# Shaping a nanobody against a bacterial HIRAN domain

The target is a HIRAN domain-containing protein from bacteria. Its site combines strands bearing hydrophobic side chains with loops offering charges and exposed backbone.

Target sequence: MKTIYVTITGTDFCCGLDFFRRHDALILKKEPKNEWDREAIAVYREGLGKVGYVANSPKTVLGESYSAGRLYDKIGKKATARVEVITDKGVLCKVKGPFKD

Starting nanobody: AVQLQASGGGFVQPGGSLRLSCAASGFTEPIVFMGWFRQAPGKEREFVSAILLIVGHPYYADSVKGRFTISRDNSKNTVYLQMNSLRAEDTATYYCAAKIGARVYEDDQDLYQYWGQGTQVTVSS

Modelled complex:
Amino acid sequence: MKTIYVTITGTDFCCGLDFFRRHDALILKKEPKNEWDREAIAVYREGLGKVGYVANSPKTVLGESYSAGRLYDKIGKKATARVEVITDKGVLCKVKGPFKD
Amino acid sequence: AVQLQASGGGFVQPGGSLRLSCAASGFTEPIVFMGWFRQAPGKEREFVSAILLIVGHPYYADSVKGRFTISRDNSKNTVYLQMNSLRAEDTATYYCAAKIGARVYEDDQDLYQYWGQGTQVTVSS
């Protein structure tokens, strides 16, 4: 079974890292009209709104996690993910399938 | 029982290379970070390098960036530290460490729960 991890960045503008817990469910939503990044995937937590973005830069993507661009065509307009590791460089989440080929 | 087995130390001349290994066994929870710390006689233990195992993201102390490379094997139970362009100030006992909790700071030795016995690296003419 394919396992896809992503890195969540930009958390400082909302809630910081203290509000994330291992196994928290997150919602990934594509933002195709995003002025800064056509591949942007926003991250939401129920009850909190937008909590960050899926990393889409070599400077922000941790290790072998997928960038937003690499994930983009693997998911629909929305997907879910689960928090696995919280670091000061980003939050690693496992994306739930199924994934497109 | 949980064990971290470090190996690969030895004597080298300045400018030489060594490769350290650390094998983990007995863990019942996934290891999140494995890393290397070092201690020279009379000095405090200091961070060298760590790797975030699930995605292979490396971290380095400024003093070793560009000279040392941390990596992992496919099983994610063994990590390696390739040490190139070695200097006399790299002489130390090198300790492997591991952390299992979800919230991590790679360079804070107080957050690593498991430690190996150490392996000696000596860089001398």

All structures and binding changes here are computed from modelled interfaces, not measured. Numbering runs sequentially along each chain and follows no antibody scheme. Each variant is built from the running best, initially the starting nanobody, and compared with it.

## The hydrophobic patch and its surroundings

The first variant changes valine 55 to serine and glutamate 106 to lysine. Val55, in the binder's CDR2 loop, nestles among target Tyr5, Leu62, Gly63, Ser65 and Leu92 and shares a backbone hydrogen bond with target Glu64. Glu106, in CDR3, lies near the target's like-charged Asp88. Calculations indicate that the pair strongly disfavors complex formation. No reliable binding geometry emerges, but lost hydrophobic contact may outweigh any benefit from reversing the charge.

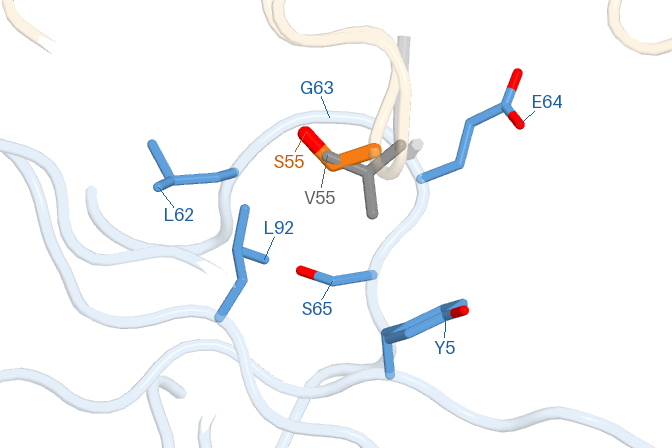
Valine 55 (old side chain, gray) to serine (new, orange), with target residues in blue, including Tyr5, Leu62 and Leu92. In every panel, a dashed line is a polar contact in that particular model; a bond that most other predictions lack is treated as absent in the text.

Next come valine 32 to alanine in CDR1 and leucine 52 to phenylalanine in CDR2. The original residues touch target Val85 and Leu92, respectively. For this mutant, predicted binding is greatly diminished. Its placement is uncertain; shrinking one side chain and enlarging the other could leave both a gap and a clash.

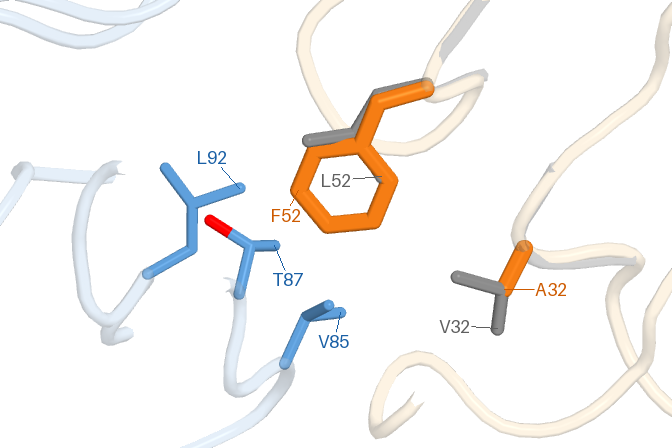
Valine 32 to alanine and leucine 52 to phenylalanine, overlaid on the earlier pose beside target Val85, Thr87 and Leu92.

Valine 55 to leucine, within the patch, is paired with isoleucine 100 to leucine, at a CDR3 position that grazes target Arg22. If both substitutions are made, binding is likely to be far poorer. The model finds no dependable arrangement. Both preserve hydrophobicity but move a branch point, suggesting that shape matters.

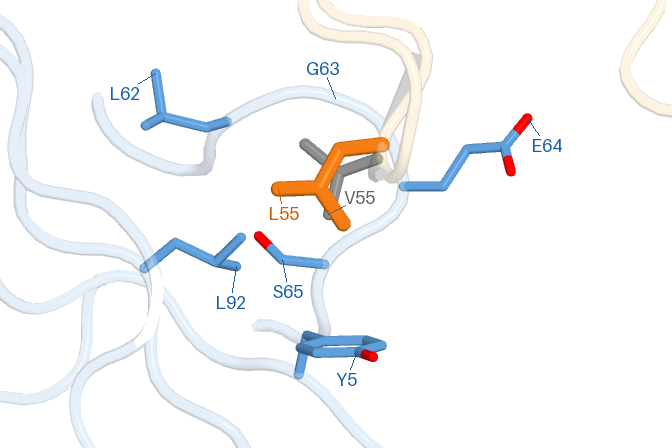
Valine 55 to leucine among target Tyr5, Leu62 and Leu92.

Valine 55 to leucine is also combined with tyrosine 105 to lysine in CDR3, where the ring rests against target Asp88. With these substitutions, the binder is expected to bind much less tightly. Its contacts cannot be assigned. Leucine, shared with the previous variant, is a suspect, although neither variant isolates it.

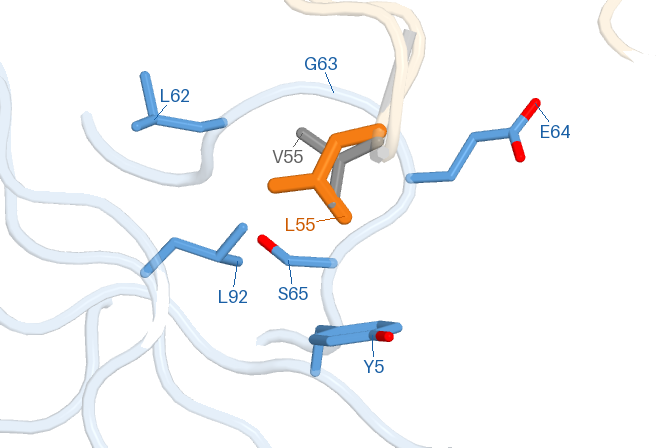
Valine 55 to leucine beside target Tyr5, Glu64 and Leu92.

Valine 55 to glutamate alone replaces the side chain lying against target Tyr5 and Leu92. The calculations show complex formation to be heavily disfavored. They give no trustworthy structure, but burying a carboxylate among nonpolar groups would mean stripping away its water with little compensation.

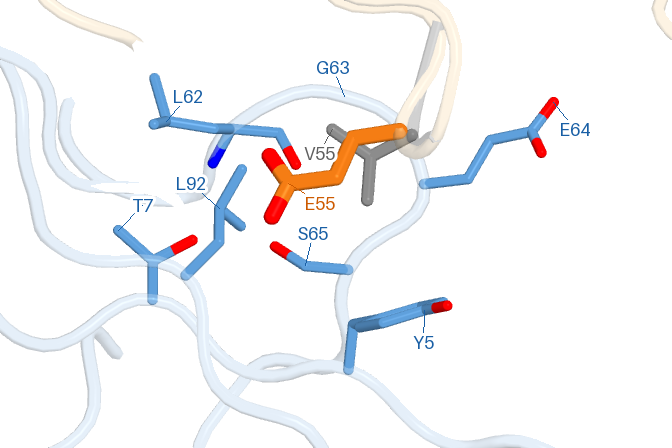
Valine 55 to glutamate, overlaid on the earlier pose near target Tyr5, Leu62, Glu64 and Leu92.

## Backbone contacts of CDR3 and CDR2

Alanine 102 to leucine alters a CDR3 residue that touches target Arg22 and pairs its backbone with that of target Ile86. The mutant's predicted binding is diminished. Its position on the target is unresolved; a larger side chain may disturb how the loop settles there.

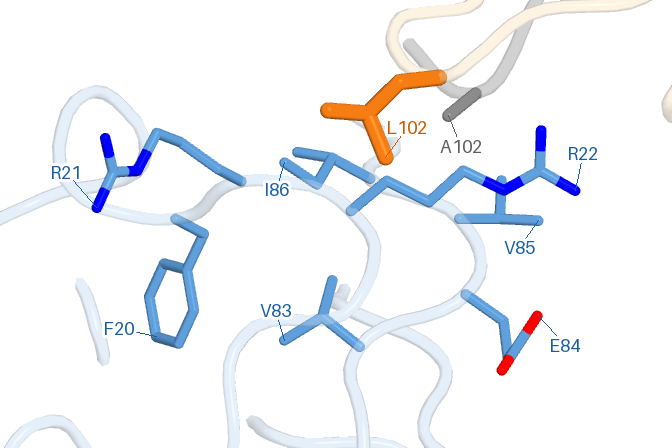
Alanine 102 to leucine near target Arg21, Arg22, Val85 and Ile86.

Valine 55 to tyrosine and alanine 102 to phenylalanine put rings where small side chains meet target Leu92 and Arg22, respectively. If both are introduced, binding is likely to be much poorer. No convincing complex results. Crowding is plausible at either position.

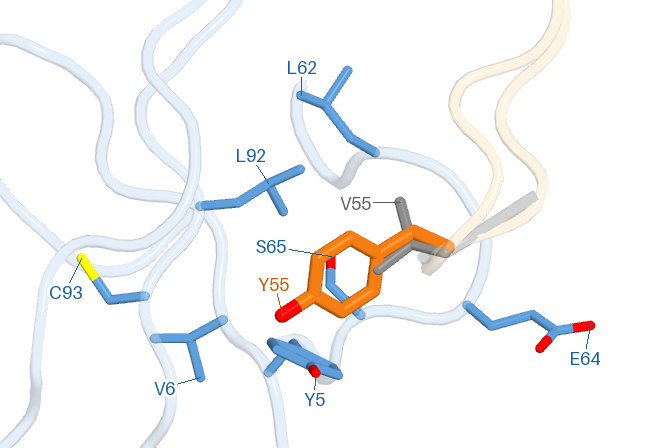
Valine 55 to tyrosine, superimposed on the earlier pose with target Tyr5, Leu62 and Leu92.

Valine 55 to histidine, in the patch, comes with valine 104 to phenylalanine. The binder's Val104 touches target Thr87 and makes a backbone hydrogen bond with target Ile86. With this pair, the nanobody is expected to bind far less tightly. The geometry is uncertain, but rings may fit poorly where compact valines hold backbone close to backbone.

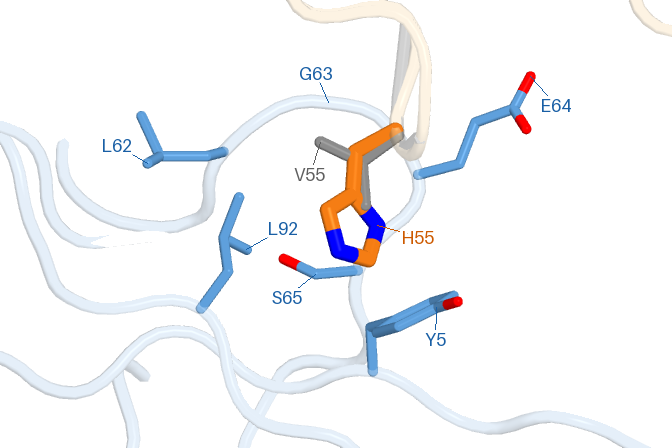
Valine 55 to histidine, overlaid on the earlier pose among target Tyr5, Glu64 and Leu92.

Histidine 57 to isoleucine replaces a CDR2 residue that lies against target Leu62 and Gly63 and hydrogen bonds to the latter's backbone. Calculations indicate that this disfavors association. The new contacts are unclear, though isoleucine's inability to form a side-chain hydrogen bond is a likely cause.

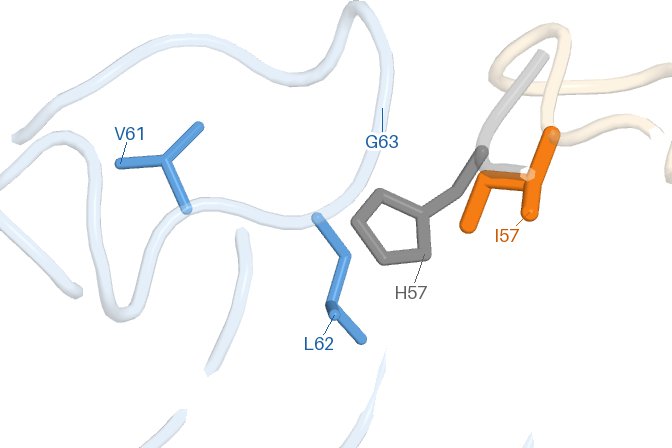
Histidine 57 to isoleucine beside target Val61, Leu62 and Gly63.

## The patch edge and the charged loops

Isoleucine 54 to proline changes a CDR2 residue touching target Tyr5 and Leu92. It comes with aspartate 110 to serine, at a CDR3 position without lasting target contact. Predicted binding is enhanced in this mutant, which becomes the running best. Pro54 keeps the same partners, and the binder's Ile100 gains a hydrogen bond from its backbone to target Arg22. Proline may stiffen CDR2 in a useful shape, but neither substitution can be credited alone.

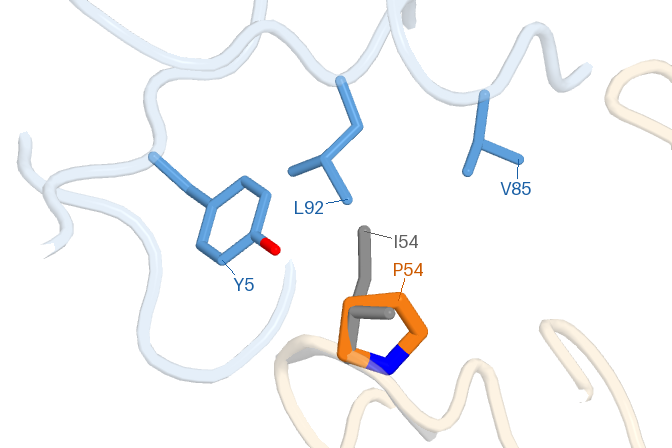
Isoleucine 54 to proline near target Tyr5, Val85 and Leu92.

Tyrosine 105 to arginine replaces the ring resting on target Asp88. If this substitution is made, binding is likely to be far better, and it is carried forward. The binder's Arg105 forms a salt bridge with that aspartate, probably a better match for a carboxylate than a neutral ring offers. The earlier lysine here was also positive, but its companion substitution at position 55 may have masked any benefit.

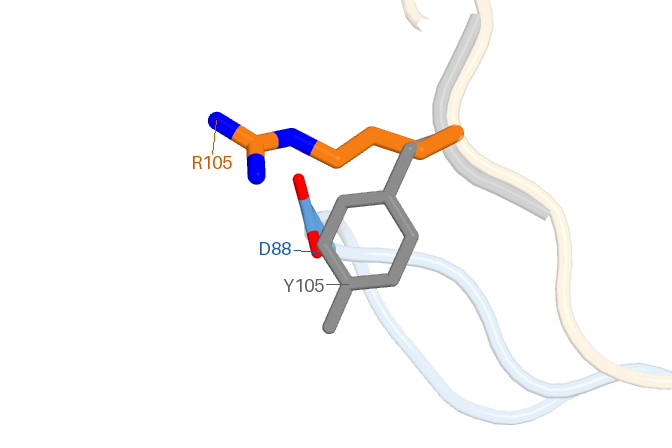
Tyrosine 105 to arginine beside target Asp88.

Arginine 103 to tyrosine is combined with arginine 105 back to tyrosine. The binder's Arg103 touches target Ile86 and hydrogen bonds to the backbone of target Leu17 and Phe20, while Arg105 pairs with target Asp88. With both tyrosines, the binder is expected to hold much less tightly. Tyr103 retains the Phe20 and Ile86 contacts but loses Leu17, the salt bridge gives way to simple contact, and the binder's Val104 leaves target Thr87. Reverting position 105 could explain much of the drop, so the cost at 103 is uncertain.

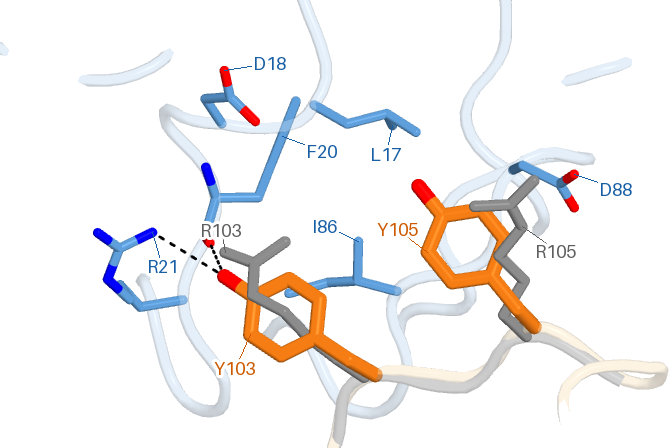
Arginines 103 and 105 to tyrosine, with target Leu17, Phe20, Ile86 and Asp88.

## Behind and along the contact loops

Phenylalanine 33 to leucine in CDR1 and lysine 99 to alanine in CDR3 alter residues that make no consistent contact with the target. Calculations indicate that the pair favors complex formation, and both join the running best. Neither new residue engages the target steadily. Elsewhere, the binder's Gly101 backbone gains a hydrogen bond to target Arg22, while its Leu52 loses a contact with target Val85. An indirect adjustment of the loops is plausible, though the contacts do not settle the cause.

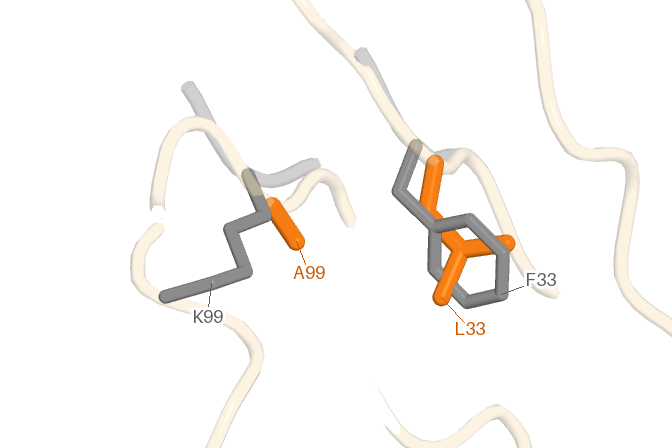
Phenylalanine 33 to leucine and lysine 99 to alanine, with no target residue near enough to draw.

Histidine 57 to valine and arginine 105 to tyrosine replace the partners of the target's Gly63 backbone and Asp88 side chain. This mutant shows diminished binding in the model. The binder's Val57 touches only target Leu62, and Tyr105 finds no stable partner. Among other shifts, binder Leu52 gains contact with target Leu92 as Pro54 loses it. The missing hydrogen bond and salt bridge may both contribute.

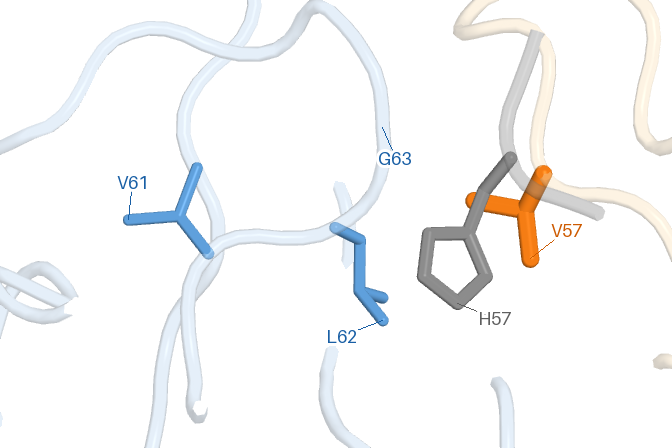
Histidine 57 to valine beside target Val61, Leu62 and Gly63.

Valine 55 to lysine, in the patch, accompanies arginine 103 to tyrosine. That arginine now reaches the backbone of target Asp18 as well as Leu17 and Phe20. If both substitutions are made, far poorer binding is likely. The complex cannot be modelled reliably, but a buried charge and lost hydrogen bonds are reasonable explanations.

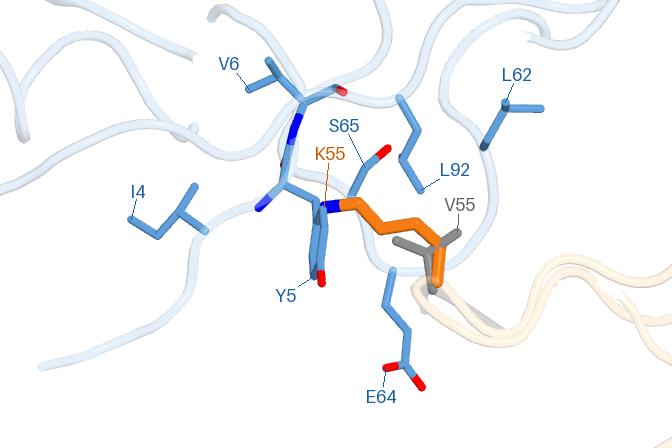
Valine 55 to lysine, overlaid on the earlier pose near target Tyr5, Leu62, Glu64 and Leu92.

## Beside the target's Arg22

Glycine 101 to leucine adds a side chain where the binder's backbone hydrogen bonds to target Arg22. With leucine, the binder is expected to bind about as tightly, and the running best is unchanged. Leu101 only brushes the arginine. The position seems to tolerate bulk without profiting from it.

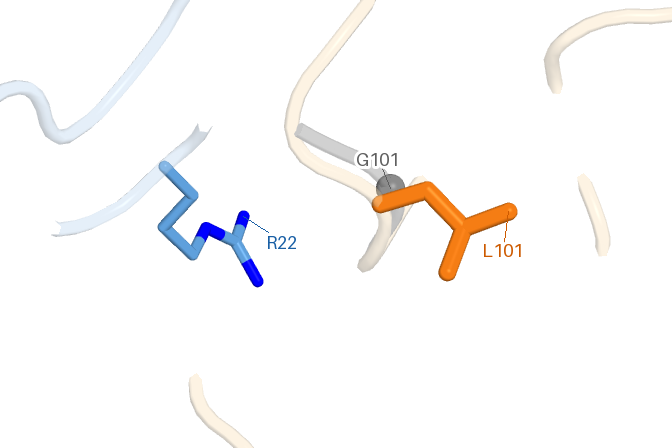
Glycine 101 to leucine next to target Arg22.

Glycine 101 to tyrosine and alanine 102 to leucine change neighbors that both contact target Arg22. The calculations indicate that together they disfavor binding. Tyr101 makes only glancing contact with it, while Leu102 touches target Arg21, Arg22, Val85 and Ile86 and keeps its backbone bond. However, the binder's Arg103 loses its hydrogen bonds to target Leu17, Asp18 and Phe20. Added packing may thus come at a neighbor's expense, consistent with the predicted loss for leucine 102 alone.

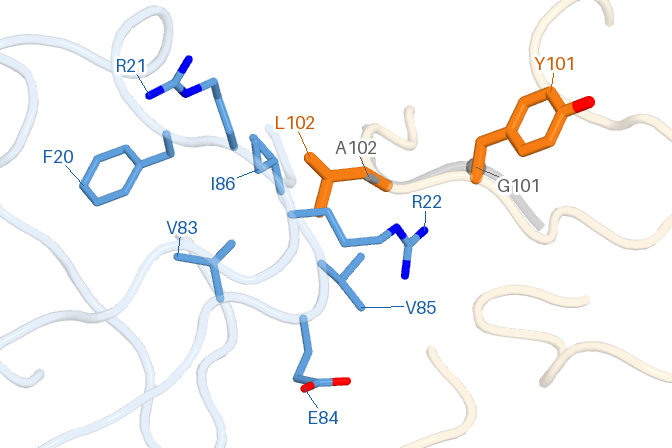
Glycine 101 to tyrosine and alanine 102 to leucine, near target Arg21, Arg22, Val85 and Ile86.

## Between the target's Tyr5 and Leu62

Valine 55 to serine now appears alone, replacing the side chain seated against target Tyr5, Leu92 and the loop from Leu62 to Ser65. The mutant's computed binding is diminished. Ser55 keeps the Glu64 backbone bond and Leu92 contact and adds a hydrogen bond to the Leu62 backbone, but gives up the remaining packing. Binder Leu52 gains contact with target Thr87 and Leu92, while binder Glu106 loses a salt bridge to target Lys89. The gains apparently do not repay the losses.

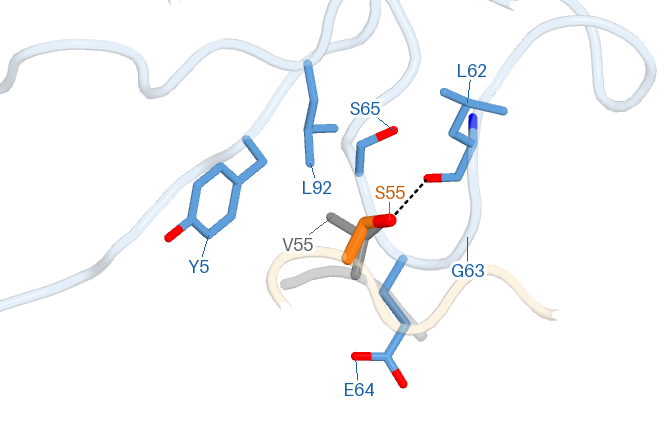
Valine 55 to serine among target Tyr5, Leu62, Glu64 and Leu92.

Valine 55 to histidine places a polar ring among those same target residues. If this substitution is made, binding is likely to be far poorer. His55 retains target Tyr5, Leu92 and the Glu64 backbone bond but no longer fits against the rest of the loop. Binder Pro54, Val104 and Glu106 also lose their contacts with target Leu92, Val85 and Lys89, respectively. The ring may keep the nanobody from seating fully.

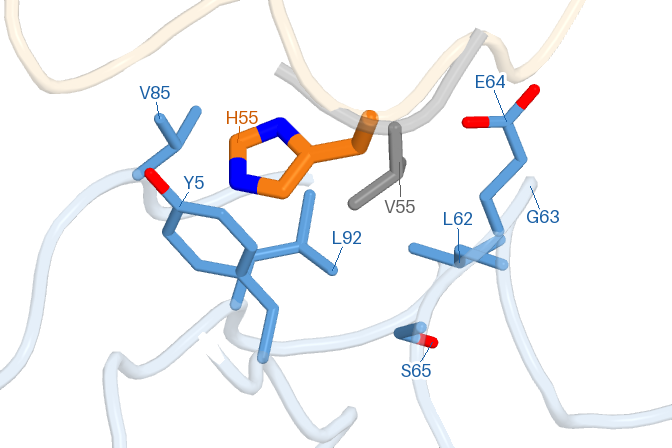
Valine 55 to histidine with target Tyr5, Leu62, Val85 and Leu92.

## The whole interface

The best design overall carries phenylalanine 33 to leucine, isoleucine 54 to proline, lysine 99 to alanine, tyrosine 105 to arginine and aspartate 110 to serine. It is predicted to bind far better than the start, with a confidently modelled interface.

Final nanobody: AVQLQASGGGFVQPGGSLRLSCAASGFTEPIVLMGWFRQAPGKEREFVSAILLPVGHPYYADSVKGRFTISRDNSKNTVYLQMNSLRAEDTATYYCAAAIGARVREDDQSLYQYWGQGTQVTVSS

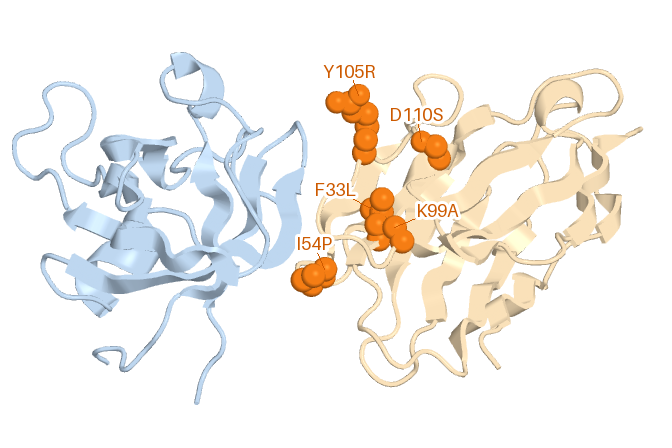
The final complex, with the target pale blue, the binder pale orange and side chains that differ from the start as orange spheres.

In CDR2, the predictions favor compact hydrophobic residues against target Tyr5 and Leu92: valine at binder position 55, with proline fitting beside it at 54. They also favor a hydrogen-bonding histidine at 57 for the target's Gly63 backbone. Supporting contacts join binder Val32 to target Val85, and framework Arg72 to target Glu64 through a salt bridge.

In CDR3, they favor a small alanine at 102, which with Val104 pairs with the backbone of target Ile86. Binder Arg103 supplies hydrogen bonds to the backbone of target Leu17, Asp18 and Phe20, the binder backbone at 100 and 101 engages target Arg22, and binder Glu106 meets target Lys89. The clearest single predicted gain is arginine at 105, opposite target Asp88.

The predictions argue against polar, charged or larger side chains at binder position 55, added bulk at 102, and replacements at 57 or 105 that give up a hydrogen bond or salt bridge.